# Redesigning a nanobody against a DUF2255 family protein

The target is a DUF2255 family protein from a Chloroflexota bacterium.

Target sequence: MKGMAKKSEDLLWKLAESDEVDIETRRDAKSPLHRTTIWIVPTEDGIYIRSYKGKKGRWYQEAIANPHVTIRVGRRKGAARAEPEHSPLVIRAVNAAYRKKYGERWPEETKEMFKRSILPTTLRLTPA

Starting binder, a nanobody numbered sequentially along its chain: EVQLVESGGGLVQAGGSLRLSCVASGITIKNSMMAWYRQPPGNERDWVATIGEEETYYADSVKGRFTVSRDNAKNTLYLQMNSLEPEDTATYYCWDFFHNIWGQGTLVTVSS

Every structure and every outcome described here is computed by a model; none has been measured in an experiment.

## 1. Y57→W and F98→Y

This mutant makes two swaps in the starting design, the first baseline: Y57→W in CDR2 and F98→Y in CDR3. After them, the binder is predicted to show a large gain in affinity over the baseline. Y57 packs against the target's H86. W57 keeps that contact, adds a hydrogen bond to H86 and reaches P120. F98 packs against R116 and L119, while Y98 keeps only R116. The larger aromatic surface at 57 probably helps, but the swaps are made together, so neither can be credited alone. Both are carried forward.

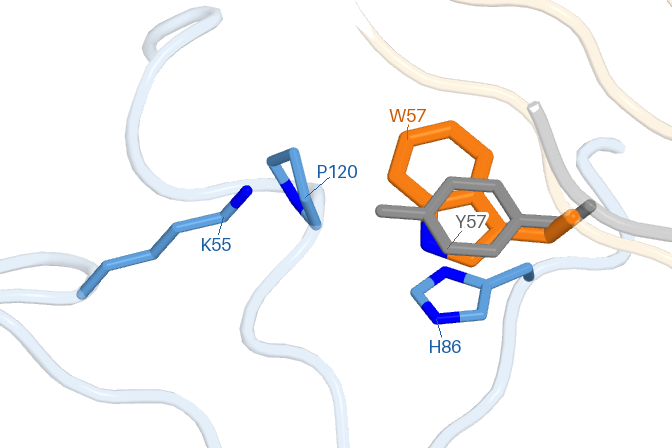
Close-up of Y57→W, with the old side chain in gray, the new one in orange, and target residues K55, H86 and P120 in blue. Each close-up shows one of several predicted models, with close polar atoms joined by dashes; some don't hold up in repeat predictions, and the text doesn't count them.

## 2. A35→L

The next mutant carries A35→L in CDR1. Computed for this swap: much weaker binding to the target. In the baseline, the small A35 sits against the target's P88. With L35 the model finds no pose it can trust, so there are no new contacts to interpret. A likely reason is size: leucine is considerably bulkier than alanine, and this spot may have no room for it. The baseline keeps A35.

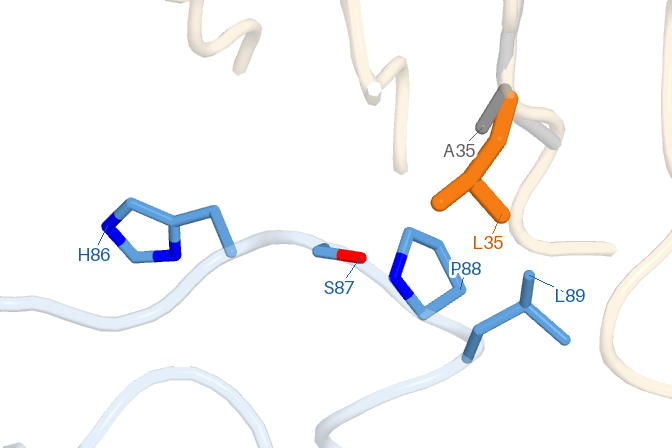
Close-up of A35→L, with the variant laid onto the earlier design's pose and target residues H86, S87, P88 and L89 drawn.

## 3. E53→M

Here the swap is E53→M, in CDR2. Once it is introduced, the interaction between this binder and the target is predicted to weaken. The local contacts explain little, since both E53 and M53 only graze the target's R116. Elsewhere, the binder's N100 loses its hydrogen bond to R92. One plausible inference is that a greasy methionine is a poorer neighbor for a charged arginine than a polar side chain is. E53 stays in the baseline.

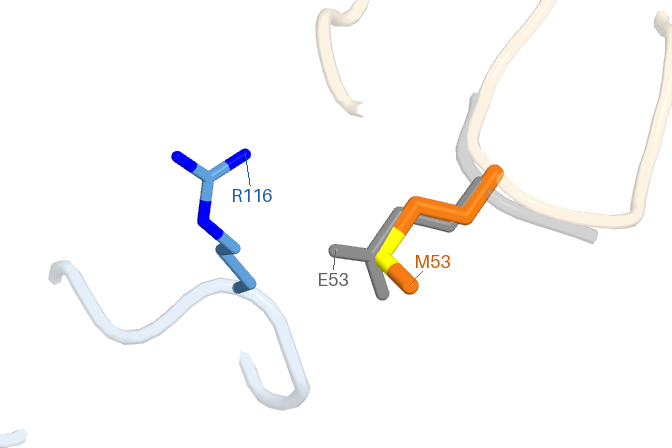
Close-up of E53→M, with target residue R116 drawn.

## 4. W57→D

This mutant returns to CDR2 with W57→D. After the swap, the binder is expected to show a large loss in affinity relative to the baseline. D57 still hydrogen-bonds to H86 and packs on it, but contact with P120 is gone. The changes spread: A35 no longer packs on P88, and T50 and N100 lose their hydrogen bonds to H86 and R92. W47 gains packing on P88, and F97 gains a backbone hydrogen bond to R92. The small, charged aspartate presumably cannot replace tryptophan's broad aromatic surface. W57 remains.

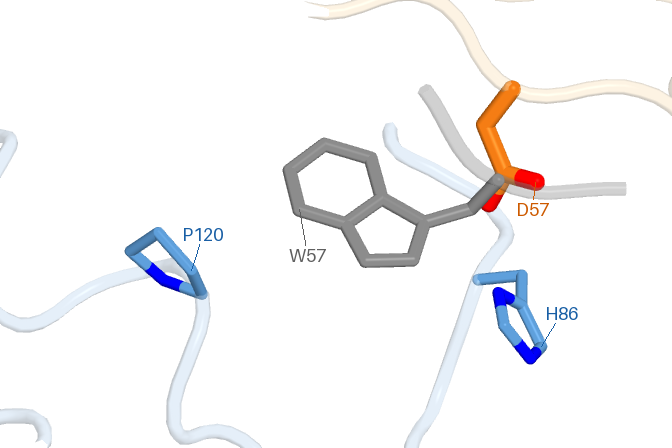
Close-up of W57→D, with target residues H86 and P120 drawn.

## 5. N31→Q and W57→L

Two swaps are made together: N31→Q in CDR1 and W57→L in CDR2. Computed for the pair: much weaker binding to the target. In the baseline, N31 makes a hydrogen bond to R116 through its backbone, and W57 both hydrogen-bonds to H86 and packs on H86 and P120. The model gives the mutant no dependable pose, so the fate of these contacts is unknown. Leucine lacks tryptophan's aromatic ring and its hydrogen-bonding group, which may contribute, but the result cannot be divided between the two swaps. Neither is kept.

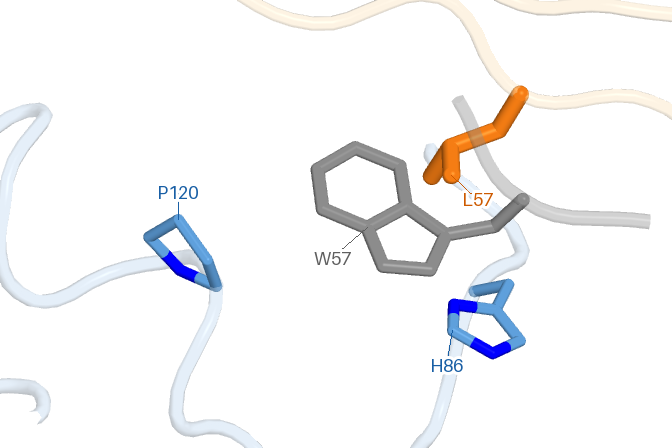
Close-up of W57→L, with target residues H86 and P120 drawn.

## 6. W57→F

Now W57→F is tried alone in CDR2. Once phenylalanine is introduced, the interaction between this binder and the target is predicted to weaken. F57 still packs on H86, but the hydrogen bond to H86 and the packing on P120 both disappear. Phenylalanine is aromatic, yet it is smaller than tryptophan and has no side-chain group that can hydrogen-bond, which fits the contacts lost. The baseline still carries W57.

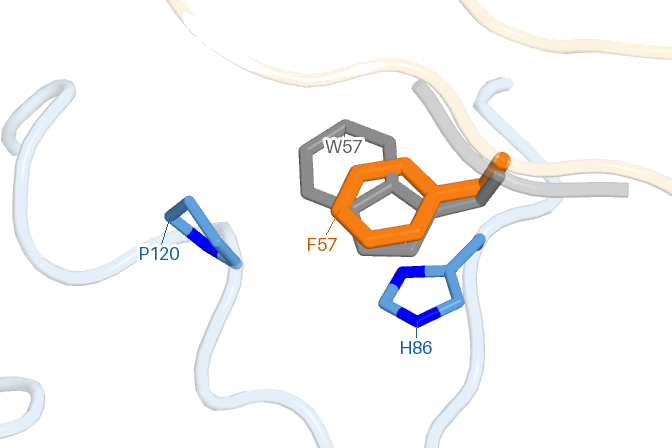
Close-up of W57→F, with target residues H86 and P120 drawn.

## 7. G52→F

The swap in this mutant is G52→F, also in CDR2. After it, the binder is predicted to show a gain in affinity over the baseline. G52 has no side chain to offer and makes no steady contact with the target, whereas F52 packs on R116 and P120. M33 also gains packing on I91, while Y98 loses its packing on R116 and N100 its hydrogen bond to R92. The likely inference is that new hydrophobic surface at 52 outweighs those losses. F52 joins the baseline.

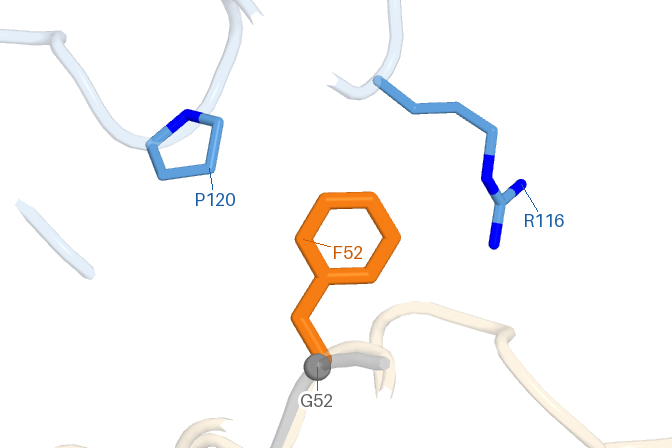
Close-up of G52→F, with target residues R116 and P120 drawn.

## 8. N100→E

In CDR3, this mutant carries N100→E. Computed for the swap: tighter binding to the target. In the current baseline, N100 packs on the target's R92 without hydrogen-bonding to it. E100 keeps the packing and adds a salt bridge. Glutamate is both longer than asparagine and negatively charged, so it seems better equipped to engage an arginine, though this swap alone does not separate length from charge. E100 is carried forward.

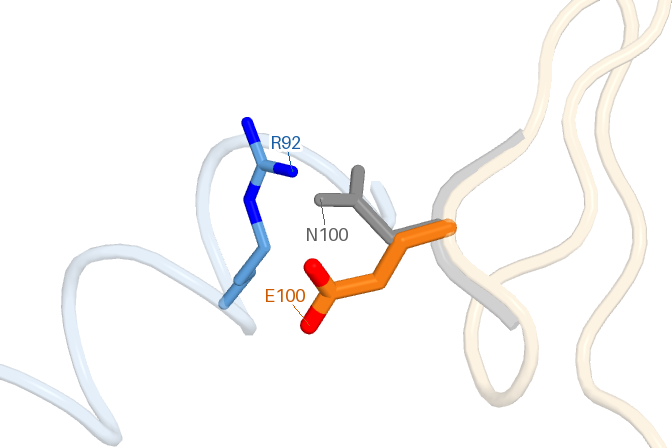
Close-up of N100→E, with target residue R92 drawn.

## 9. E55→N

Attention moves to the edge of CDR2 with E55→N. Once it is introduced, the interaction between this binder and the target is predicted to persist essentially unaltered. E55 forms a salt bridge with the target's K55, while the shorter, uncharged N55 only brushes against that lysine. Since losing the charge pair makes so little difference, it probably contributes little to the modelled affinity. The baseline retains E55.

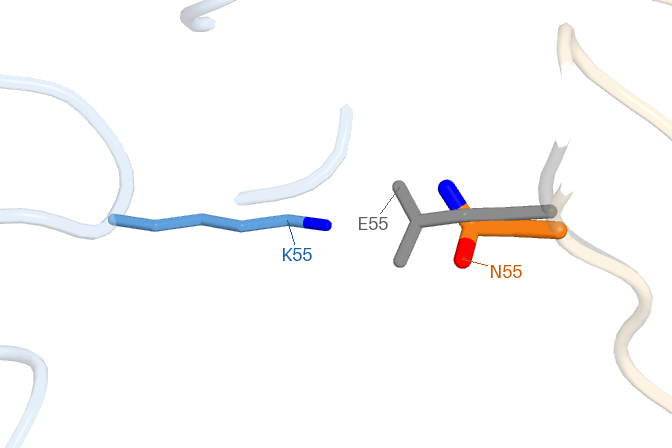
Close-up of E55→N, with target residue K55 drawn.

## 10. W95→D

This mutant replaces a large aromatic residue in CDR3: W95→D. After the swap, the binder is predicted to show a large loss in affinity relative to the baseline. W95 packs on P88, L89 and R92. D95 instead forms a salt bridge with R92, and the whole pose shifts. N31 loses its backbone hydrogen bond to R116, and M33 trades P88 and L119 for P120. W47 gains P88, and F52 gains K55. One new charge pair apparently does not make up for the lost aromatic surface. W95 stays.

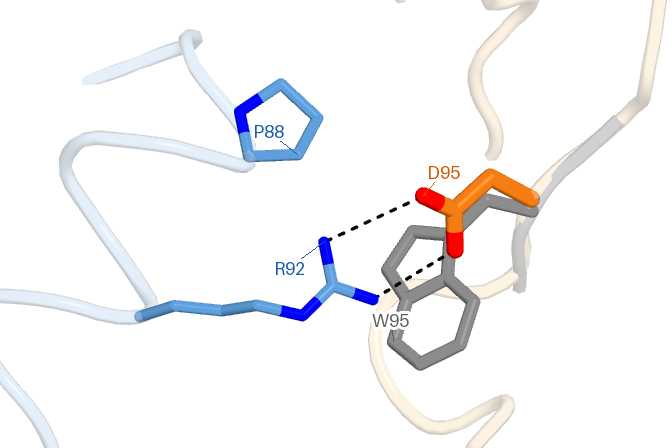
Close-up of W95→D, with the old binder laid onto the new pose and target residues P88 and R92 drawn.

## 11. F52→L

Position 52 in CDR2 is revisited with F52→L. Computed for this swap: practically unaltered binding to the target. L52 packs on R116 and P120, just as F52 does. The inference is that this position needs hydrophobic bulk rather than an aromatic ring as such. With no clear difference between the two, the baseline keeps F52.

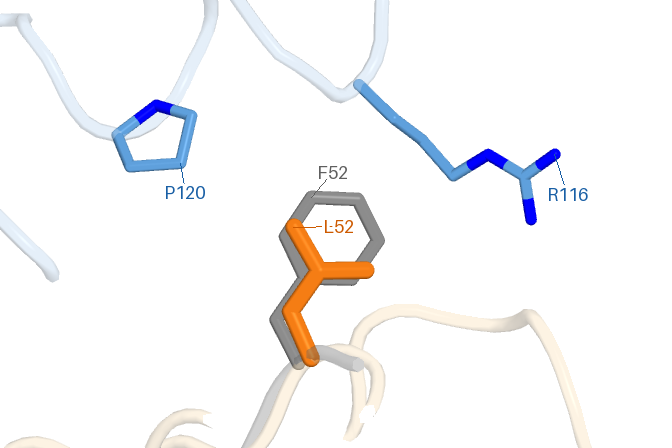
Close-up of F52→L, with target residues R116 and P120 drawn.

## 12. T50→E

The swap here is T50→E, in CDR2. Once it is introduced, the interaction between this binder and the target is predicted to weaken greatly. T50 packs on P88 and its side chain hydrogen-bonds to the backbone of H86. For E50 the model offers no trustworthy pose, so the replacement contacts cannot be described. Glutamate is larger than threonine and charged, and either property could be unwelcome beside a proline. T50 remains in the baseline.

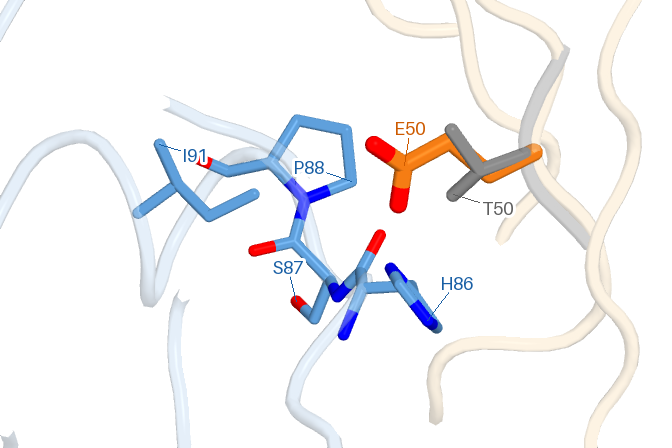
Close-up of T50→E, with the variant laid onto the earlier design's pose and target residues H86, S87, P88 and I91 drawn.

## 13. E55→D

E55→D tests a shorter acid in CDR2. After the swap, the binder is predicted to show near parity in affinity with the baseline. D55 keeps the salt bridge with the target's K55. The two side chains carry the same charge and differ only in length, so a similar result is chemically reasonable. E55 is retained.

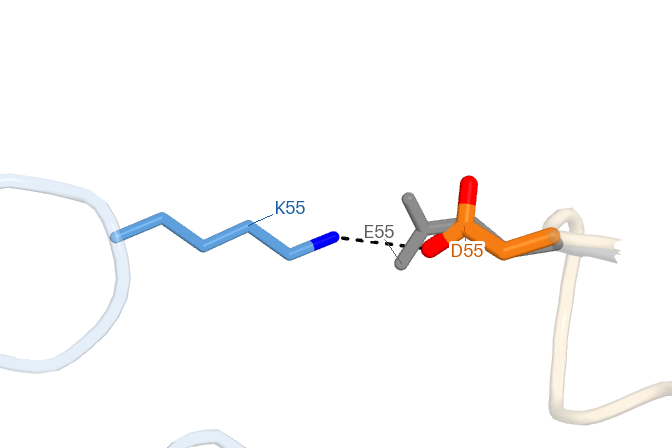
Close-up of E55→D, with target residue K55 drawn.

## 14. E53→Q

This mutant carries E53→Q in CDR2. Computed for the swap: roughly unaltered binding to the target. In the present baseline, E53 forms a salt bridge with R116, while Q53 merely grazes that arginine. Glutamine is uncharged but still polar, which may be enough at this position. E53 stays.

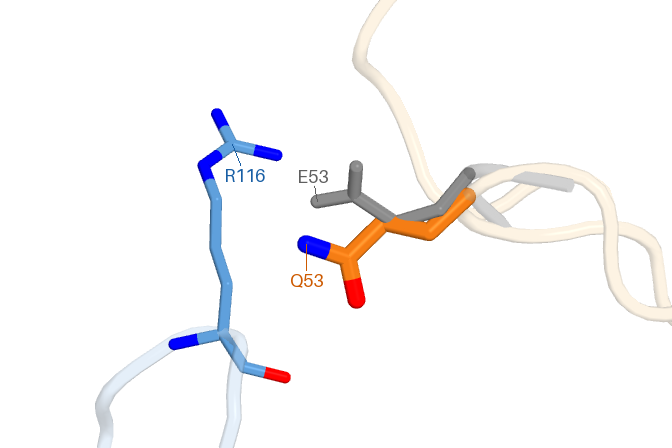
Close-up of E53→Q, with target residue R116 drawn.

## 15. F97→I

In CDR3, F97→I exchanges an aromatic side chain for a smaller aliphatic one. Once it is introduced, the interaction between this binder and the target is predicted to weaken. F97 packs on P88, I91, R92 and L119, whereas I97 keeps only P88 and I91. M33 also loses L119 and Y37 loses P88, while T50 gains packing on H86. Isoleucine is hydrophobic but probably too small to cover the same surface. F97 stays in the baseline.

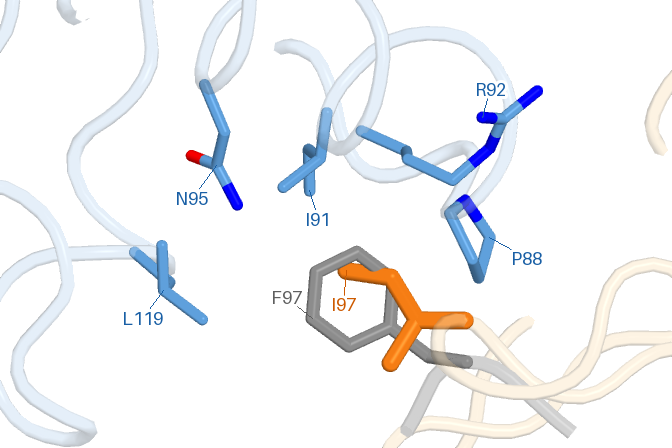
Close-up of F97→I, with target residues P88, I91, R92, N95 and L119 drawn.

## 16. N31→M

The swap is N31→M, in CDR1. After it, the binder is predicted to show approximate parity in affinity with the baseline. The hydrogen bond to R116 comes from the binder's backbone and survives, while the M31 side chain adds packing on the same arginine. That extra contact brings no clear predicted benefit, and the contacts do not say why. N31 is kept.

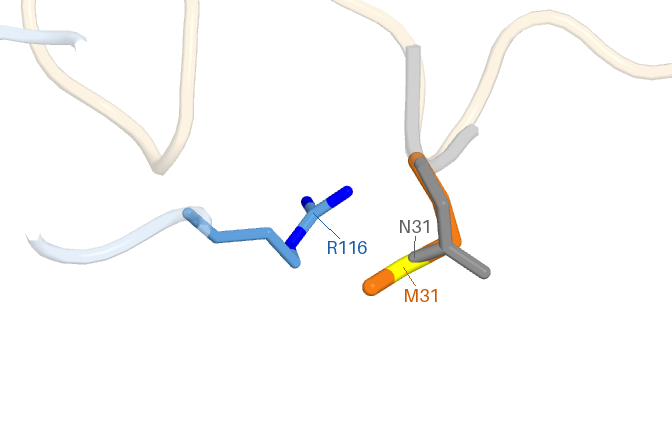
Close-up of N31→M, with target residue R116 drawn.

## 17. E100→Q

The last mutant carries E100→Q in CDR3. Computed for this swap: much the same binding to the target. E100 packs on R92 and forms a salt bridge with it. Q100 keeps the packing and makes a hydrogen bond instead. A long polar side chain seems to suffice here, with or without the charge. The baseline is unchanged.

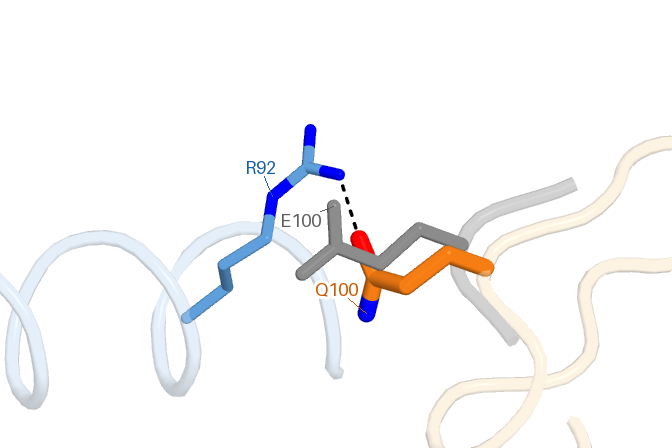
Close-up of E100→Q, with target residue R92 drawn.

## The best design

The overall best is the baseline set by the eighth mutant: the starting nanobody with Y57→W, F98→Y, G52→F and N100→E. Its predicted gain over the start is large, and the model is confident of its interface.

Final binder: EVQLVESGGGLVQAGGSLRLSCVASGITIKNSMMAWYRQPPGNERDWVATIFEEETWYADSVKGRFTVSRDNAKNTLYLQMNSLEPEDTATYYCWDFYHEIWGQGTLVTVSS

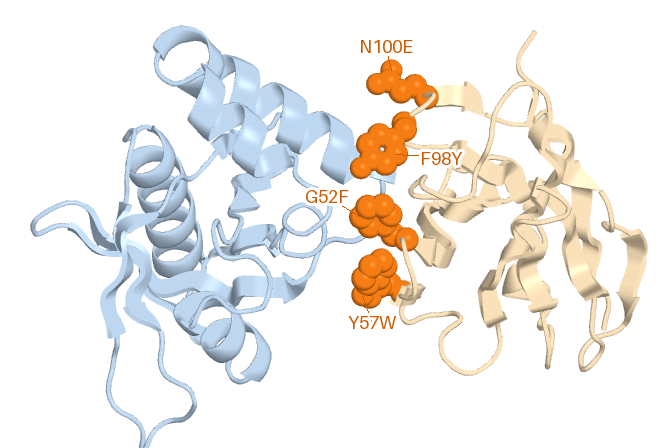
The whole final complex, with the target in pale blue, the binder in pale orange, and the side chains that differ from the start as orange spheres.

## What this target wants from a binder

The predictions favor a broad hydrophobic and aromatic surface around P88, with polar groups facing the arginines at its edge. W57 is the best-supported choice in CDR2: phenylalanine and aspartate both do worse alone, and leucine fails in company with N31→Q. In CDR3, keep W95 and F97; aspartate at 95 and isoleucine at 97 both cost predicted affinity, though other aromatics are untested. Position 52 favors hydrophobic bulk, either phenylalanine or leucine.

Close to P88, keep the side chains modest: alanine at 35 and threonine at 50, avoiding leucine and glutamate respectively. Facing R92, position 100 favors a long polar side chain, glutamate or glutamine. Near R116, position 53 accepts glutamate or glutamine but not methionine. Position 55 is tolerant, and its salt bridge with K55 appears dispensable. Position 31 accepts methionine, while glutamine there is unresolved, as is any separate contribution from Y98.